Engineer: This site on a thioredoxin from a Candidatus Saccharibacteria bacterium mixes aspartates and arginines with hydrophobic side chains. How does an antibody Fv cover the greasy parts without leaving buried charges unpaired?

The target sequence: MKLVILYRPLSEHGSKTEEFMREYRRIYPESKIEVIEIDTREGMAMASLYDVVQYPAILALRTDGSVADIWQGDNFPLMQEVLATTRT

The starting Fv, numbered sequentially along each chain: VH: EVQLQQSGAELVKPGSSVKISCKTSGDTRTRPTMNWVKQSHGKSLEWIGNIYPVNGKARYNQKFKGKATLTVDKSSSTAYIQLNSLTSEDSAVYYCARKPGPNLKYATGALAYWGQGTTLTVSS VL: DIVMTQSPASLSASVGDTVTITCRASEFIDDDLTWYQQKQGGSPQLLVYAASNLADAVPSRFSGSGSGTQFSLKINRLQPEDFGTYYCQHYRGGDYAFGGGTKLEIK

Computed backbone of the complex, before any changes:
Amino acid sequence: MKLVILYRPLSEHGSKTEEFMREYRRIYPESKIEVIEIDTREGMAMASLYDVVQYPAILALRTDGSVADIWQGDNFPLMQEVLATTRT
Amino acid sequence: EVQLQQSGAELVKPGSSVKISCKTSGDTRTRPTMNWVKQSHGKSLEWIGNIYPVNGKARYNQKFKGKATLTVDKSSSTAYIQLNSLTSEDSAVYYCARKPGPNLKYATGALAYWGQGTTLTVSS
Amino acid sequence: DIVMTQSPASLSASVGDTVTITCRASEFIDDDLTWYQQKQGGSPQLLVYAASNLADAVPSRFSGSGSGTQFSLKINRLQPEDFGTYYCQHYRGGDYAFGGGTKLEIK
Repeated sequence: MKLVILYRPLSEHGSKTEEFMREYRRIYPESKIEVIEIDTREGMAMASLYDVVQYPAILALRTDGSVADIWQGDNFPLMQEVLATTRT
Repeated sequence: EVQLQQSGAELVKPGSSVKISCKTSGDTRTRPTMNWVKQSHGKSLEWIGNIYPVNGKARYNQKFKGKATLTVDKSSSTAYIQLNSLTSEDSAVYYCARKPGPNLKYATGALAYWGQGTTLTVSS
Repeated sequence: DIVMTQSPASLSASVGDTVTITCRASEFIDDDLTWYQQKQGGSPQLLVYAASNLADAVPSRFSGSGSGTQFSLKINRLQPEDFGTYYCQHYRGGDYAFGGGTKLEIK
């Protein structure tokens, strides 16, 4: 299971997103996190593939690229909710 | 391989409602949304909306808000579009479609898998 | 909203001909342009993505080109199975913009 995070680092949600990632890594230090800046070719391609239209976005992906869960928009999911998905 | 099988053609009267199904077979796990597209006779394609089977959340083209309702049944791998308050302008072929898997990098917005289409005729 | 304008709306050609279909975007879209083929009685099928990349199993006689606002689909040595309607498409921020289509008919 991998966590993929799509966001803009220097945006309204940037610092909150970075804080979320720091806490997630602290709690789950062996986790796989991929961070993608939206305003790149890779970021736009990923957003299109997974139909992401609001940022920040957090994707819990299985190794085959399938979606275990997706969270997008202004309100961050609870850390417990994300951990319950990604630790399985 | 991924295959999308839609329910059969519908002939209905104005003012009624209809529900069209789209069942996915094959690998469904790598395609995060089901998309719906309208094609009026002799006209272009219009995206109606999509839905995430994983959580049932849907998003709609503004033109179709109030007209269309998207739902899913995860246990049967089936997505549905319900069309309400039907008029002759709703007569069209309706397609379900899915995006490519992650192996087609940079296929932005592409719809790689399509159902066979469901013809809806609304007649007075 | 981005408008995709296709031309021509219809085209008559013979087997063996080379044809070119164009698509113009109302704004800069880089190479984010998709082409579909729809044979009569069938569903749209993915033909080209990212302006120039052929989808799986698409014959090499098809080629896509262009960037920015001007795009073309070229079909060399037209075969009987190539007749049908071709659509271009752009996607941005959850919005799909389809061209009006180009119907390719046998002469």

Analyst: It needs nonpolar contact in some places and hydrogen bonds or salt bridges in others. Every structure and change in binding here is computed by a model, and none is measured.

Engineer: The first round makes heavy R29Y and T30L in CDR-H1. R29 pairs with target D64 but sits near the like-charged R62, and T30 rests against target D64 and S66.

Analyst: Predicted affinity increases, so this becomes the reference. Y29 forms a backbone hydrogen bond with target V67, L30 keeps the threonine's contacts, and light Y91 gains a hydrogen bond to target D51. Relief of repulsion or added hydrophobic contact may help, but the mutations cannot be separated.

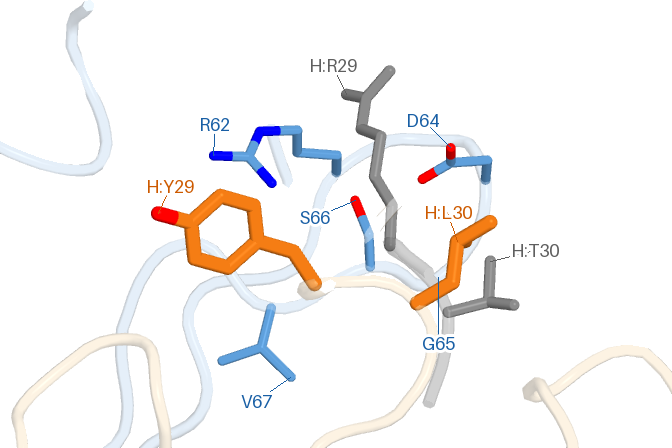
Heavy R29Y and T30L near target R62, D64, S66 and V67, with old side chains gray, new ones orange and target residues blue. These views use one predicted model apiece and draw its polar contacts as dashes; the discussion ignores those that don't recur across predictions.

Engineer: Next come heavy P32V, Y52N and G109N. P32 lies against target Y50, and the G109 backbone bonds to target S48. Y52 in CDR-H2 contacts target D51 and I70 and hydrogen-bonds to Q72 and the backbone of Y50 and D51.

Analyst: This ranks far worse, and the model cannot place the antibody reliably. Asparagine probably lacks the tyrosine's reach, though any of the three could be responsible.

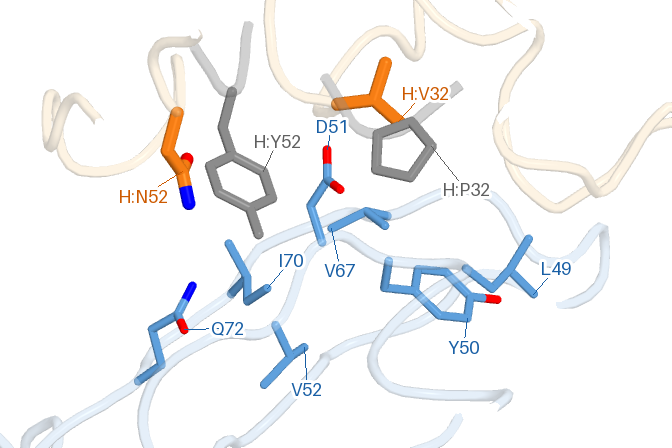
Heavy Y52N and P32V beside target Y50, D51, I70 and Q72.

Engineer: What about heavy V54I with light Y91F? V54 sits on target A68 and D69. Y91 in CDR-L3 touches target S48 and bonds to D51.

Analyst: The modelled interface deteriorates. I54 keeps only A68, while F91 keeps S48 but has no hydroxyl to offer D51. Either loss could explain it.

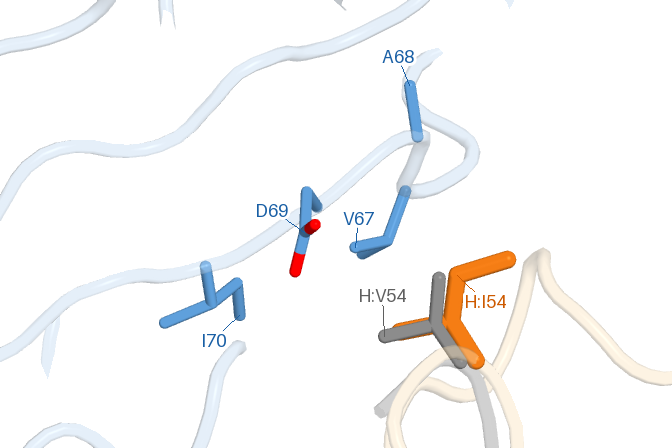
Heavy V54I beside target A68 and D69.

Engineer: Then heavy P100N and light G93I, where the old residues only graze target L49 and V53, respectively?

Analyst: The pair ranks worse. I93 does reach V53, and N100 remains marginal. In CDR-H3, heavy T108 leaves target A45 and S48 as heavy A107 meets A45 and L49, which suggests an unhelpful loop shift.

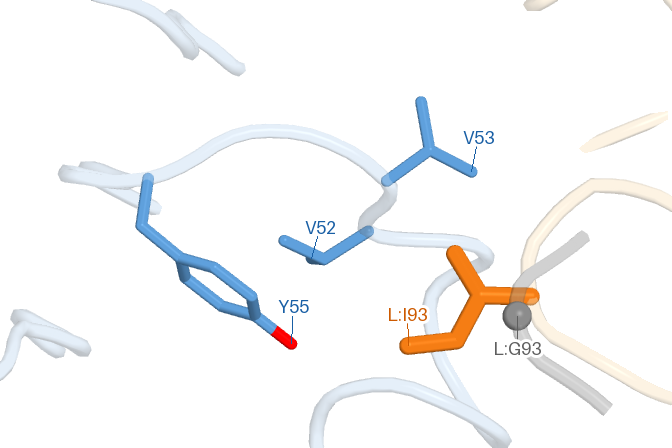
Light G93I near target V52, V53 and Y55.

Engineer: Now heavy T33S and V54Y. T33 both touches and hydrogen-bonds to target D51, and V54 again starts on target A68 and D69.

Analyst: Predicted affinity decreases sharply, with no trustworthy binding arrangement. Serine lacks a methyl that may orient the hydroxyl, and tyrosine may be too large at 54.

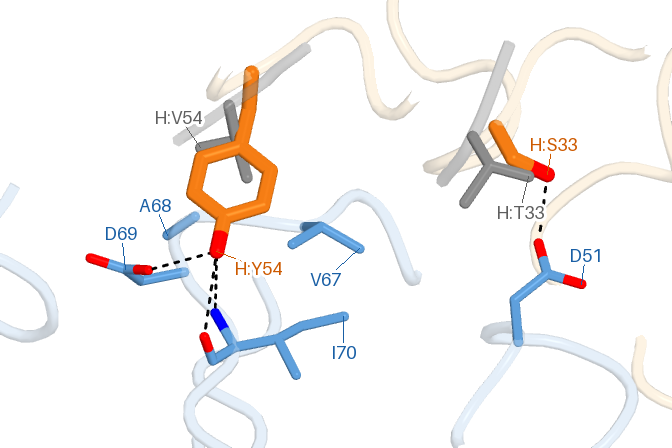
Heavy V54Y and T33S with target D51, A68 and D69.

Engineer: How do heavy Y52R and P102L fare? Y52 spans target Y50, D51, I70 and Q72, and P102 in CDR-H3 rests on target G65.

Analyst: They are predicted to destabilize the complex greatly. R52 keeps the backbone bonds and I70 but loses the Q72 bond and the packing against D51. L102 adds target Y50 and S66, while heavy P32 and V54 lose contacts. A flexible arginine seems a poor substitute for a flat ring.

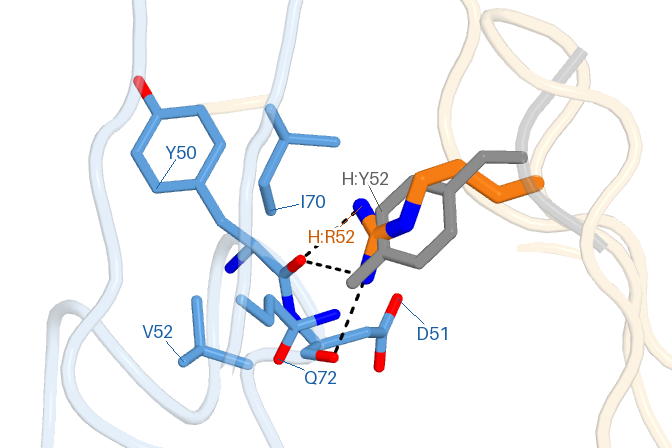
Heavy Y52R among target Y50, D51, I70 and Q72.

Engineer: And heavy P102Y with light G94L? The proline contacts target G65, and the glycine just brushes target V53.

Analyst: That ranks much worse, and no dependable complex emerges. Both add bulk and replace residues with unusual backbone preferences, so the loops may lose their shape.

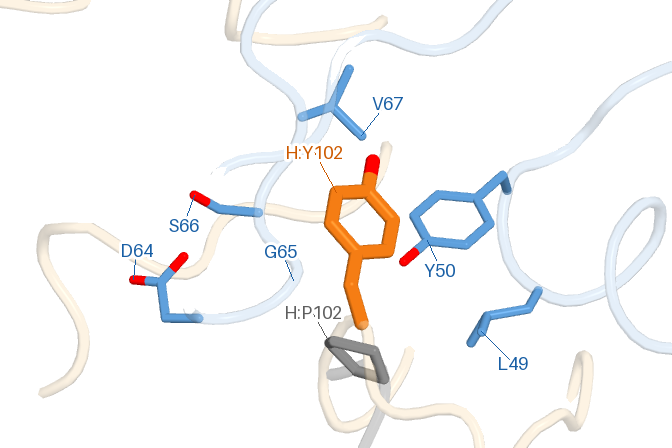
Heavy P102Y near target Y50, G65 and S66.

Engineer: Suppose heavy Y29R accompanies heavy Y52N. Y29 has its backbone bond to target V67, and Y52 its network around target D51.

Analyst: There is a large decrease in predicted affinity, and the placement is uncertain. The starting design accommodates R29, so suspicion falls mainly on Y52N.

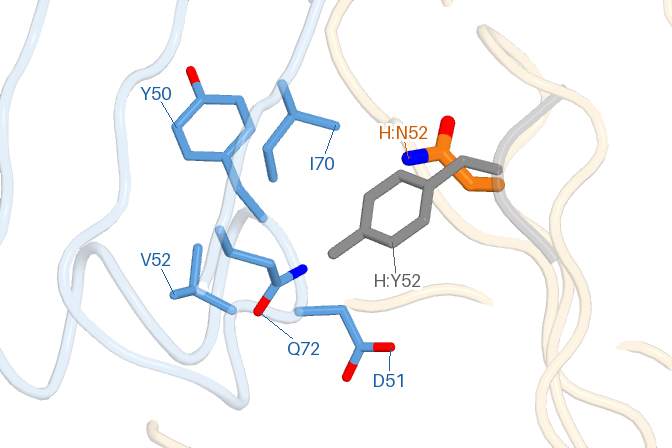
Heavy Y52N facing target Y50, D51, I70 and Q72.

Engineer: The next round has light Y91H and G94T. Y91 engages target S48 and D51, while G94 is at the fringe of target V53.

Analyst: The modelled interface deteriorates badly. H91 hardly reaches S48 and makes no bond to D51, T94 finds no lasting partner, and heavy T108 loses target A45 and S48. Threonine might distort CDR-L3, or histidine might fit poorly in this setting.

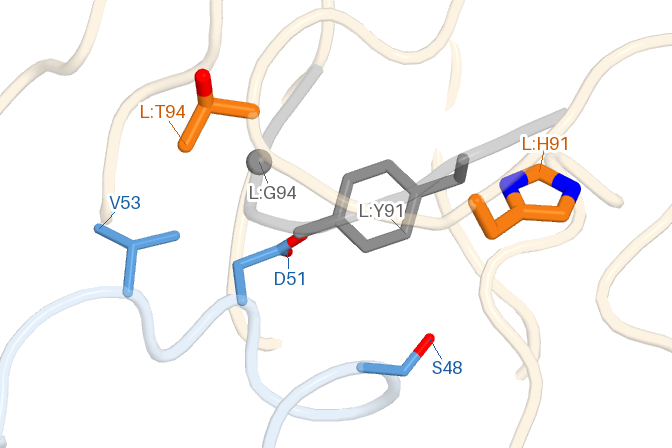
Light Y91H and G94T near target S48, D51 and V53.

Engineer: Consider heavy T33V, Y52L and T108N. T33 bonds to target D51, Y52 links that region to target I70 and Q72, and T108 lies on target A45 and S48.

Analyst: The variant ranks far below the reference. V33 still touches D51 but cannot hydrogen-bond, L52 retains only I70, and N108 scarcely meets S48. Heavy R59 gains a salt bridge to D51, which apparently cannot make up for the lost hydroxyls and packing.

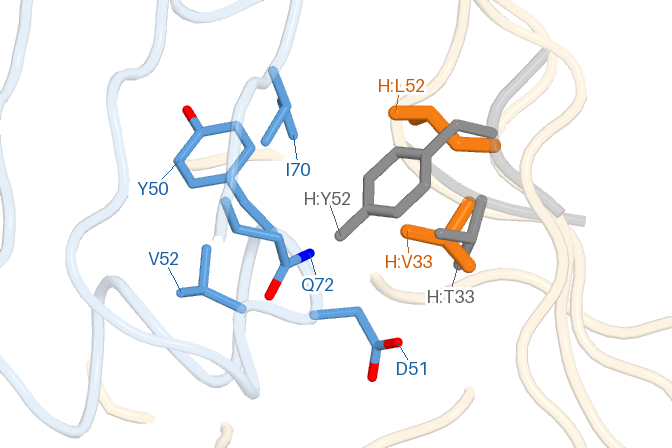
Heavy Y52L and T33V around target D51, I70 and Q72.

Engineer: What of heavy N50D and light Y91R? N50 is at the edge of target D51, while Y91 bonds to D51 and touches target S48.

Analyst: These are predicted to destabilize the complex severely, leaving the binding geometry unresolved. D50 would put a negative charge beside D51. Arginine could pair with D51 in principle, but may crowd heavy K99, its salt-bridge partner in the starting design.

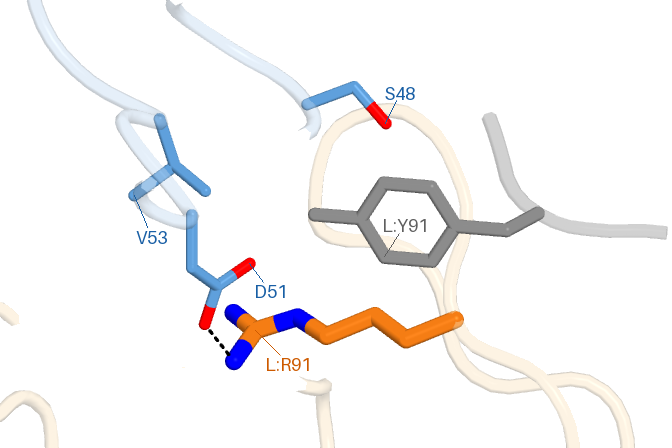
Light Y91R near target S48, D51 and V53.

Engineer: Now heavy R31L and P53L with light Y91H. Neither heavy residue has a persistent target contact, and Y91 still engages target S48 and D51.

Analyst: Predicted affinity increases greatly, and all three pass into the reference. L31 settles against target L49 and Y50, H91 hydrogen-bonds to S48 and D51, and heavy K99 gains a bond to the L49 backbone. L53 stays clear of the target. Leucine covering a hydrophobic patch is a plausible cause, though it is not isolated. Histidine's different showing beside G94T suggests that its context matters.

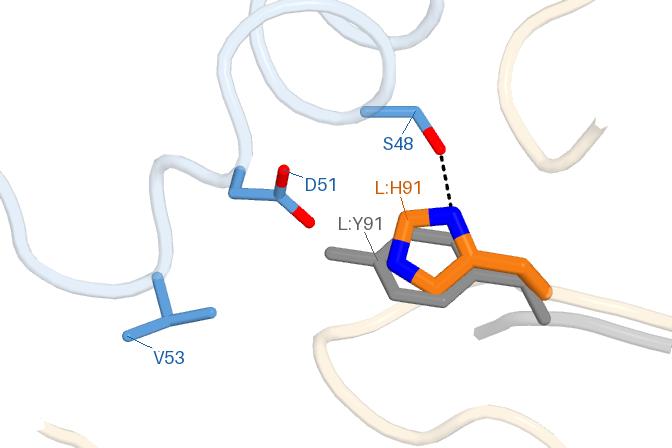
Light Y91H beside target S48, D51 and V53.

Engineer: From there, heavy Y52L and light H91Y? Y52 holds its network around target D51, and H91 bonds to target S48 and D51.

Analyst: It ranks far worse. L52 is left with target I70 alone, Y91 only skims S48, and heavy K99 loses its bond to the target L49 backbone. Leucine cannot supply the tyrosine's hydrogen bonds, which likely accounts for part of the drop.

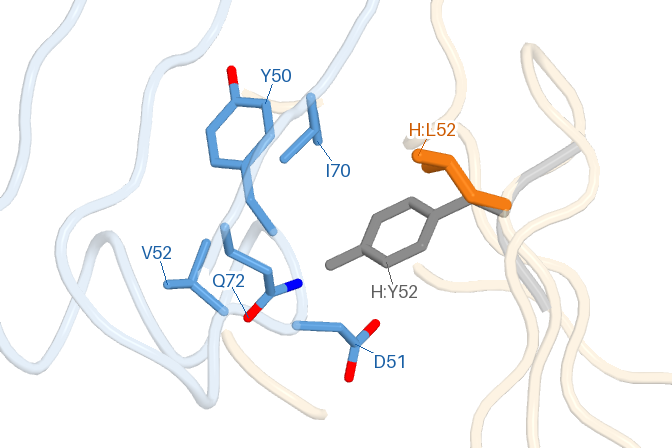
Heavy Y52L beside target Y50, D51, I70 and Q72.

Engineer: Then heavy R59S and light G94Y. R59 leans on target V53, which G94 only approaches.

Analyst: Predicted affinity decreases. Y94 takes over the V53 contact that S59 mostly gives up, but light H91 loses its bond to target D51. The ring may disturb CDR-L3, or the arginine's length and charge may be missed.

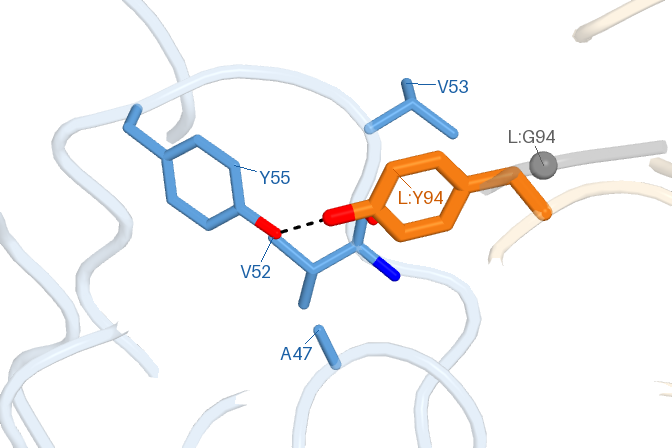
Light G94Y near target V52, V53 and Y55.

Engineer: What happens with heavy Y29R and Y106K? Y29 now rests on target D64, and Y106 in CDR-H3 has no regular partner on the target.

Analyst: The modelled interface improves, making this the reference. R29 restores the D64 salt bridge despite nearby target R62, and K106 stays unengaged. Added positive charge may suit this aspartate-rich site. Yet light H91 loses its hydrogen bonds, so the contacts explain the gain only partly. Designs also improve with either residue at 29, so repulsion from R62 looks tolerable.

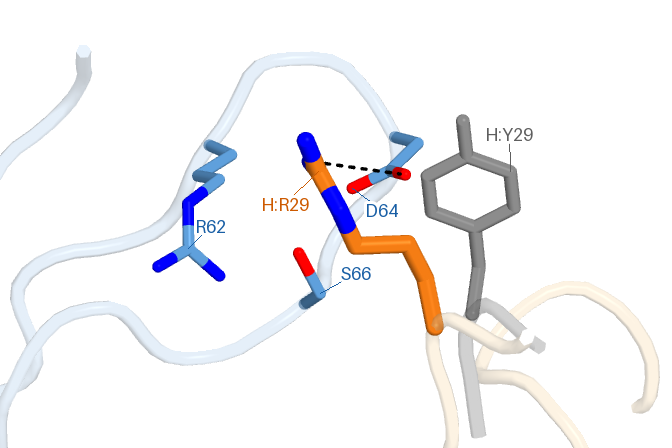
Heavy Y29R near target R62, D64 and S66.

Engineer: And heavy Y52L and N103D with light H91Y? Y52 keeps its network around target D51, N103 grazes target D64, and H91 touches target S48.

Analyst: The modelled interface deteriorates steeply. L52 makes only faint contact with target I70, and D103 loses touch with the target, perhaps repelled by D64. Y91 bonds to D51, but heavy N50 no longer does. Losing Y52 is again the likeliest cause.

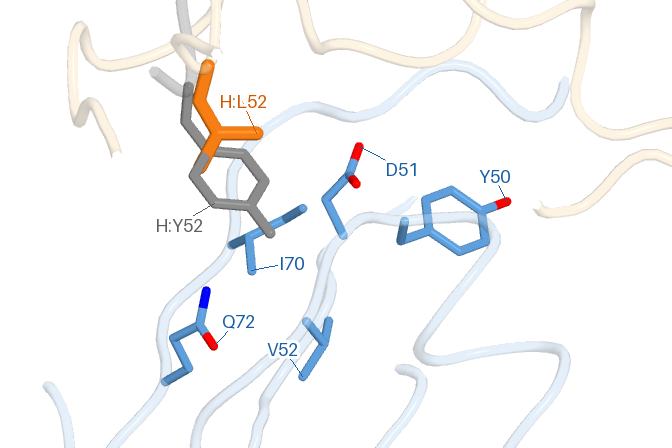
Heavy Y52L near target Y50, D51, I70 and Q72.

Engineer: Which design comes out best overall?

Analyst: The reference from round fifteen, which ranks far better than the start and has a confidently modelled interface. It carries heavy T30L, R31L, P53L and Y106K and light Y91H, with heavy 29 back to arginine.

Its sequence: VH: EVQLQQSGAELVKPGSSVKISCKTSGDTRLLPTMNWVKQSHGKSLEWIGNIYLVNGKARYNQKFKGKATLTVDKSSSTAYIQLNSLTSEDSAVYYCARKPGPNLKKATGALAYWGQGTTLTVSS VL: DIVMTQSPASLSASVGDTVTITCRASEFIDDDLTWYQQKQGGSPQLLVYAASNLADAVPSRFSGSGSGTQFSLKINRLQPEDFGTYYCQHHRGGDYAFGGGTKLEIK

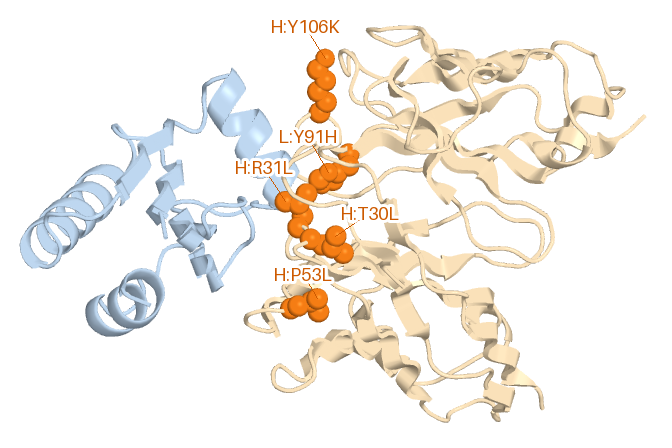
The whole final complex, with the target pale blue, the binder pale orange and side chains that differ from the start as orange spheres.

Engineer: So what does this target want from a binder?

Analyst: The predictions favor surrounding target D51 with polar partners: hydrogen bonds from heavy T33, N50 and Y52 and light Y96, and a salt bridge from heavy K99. Tyrosine at heavy 52 has the strongest support, since every variant replacing it ranks far worse, though always alongside other mutations. Its ring and hydroxyl together provide packing and hydrogen bonding.

They also favor nonpolar cover for target L49 and Y50 from heavy L31 and P32, with heavy T108 and light H91 against target S48. At the edges, heavy R29 pairs with target D64 and light D30 with target R41. With the same caution about combined mutations, they disfavor acids near target D51 or D64, larger residues at heavy 54 and 102, and replacing the glycines at light 93 and 94.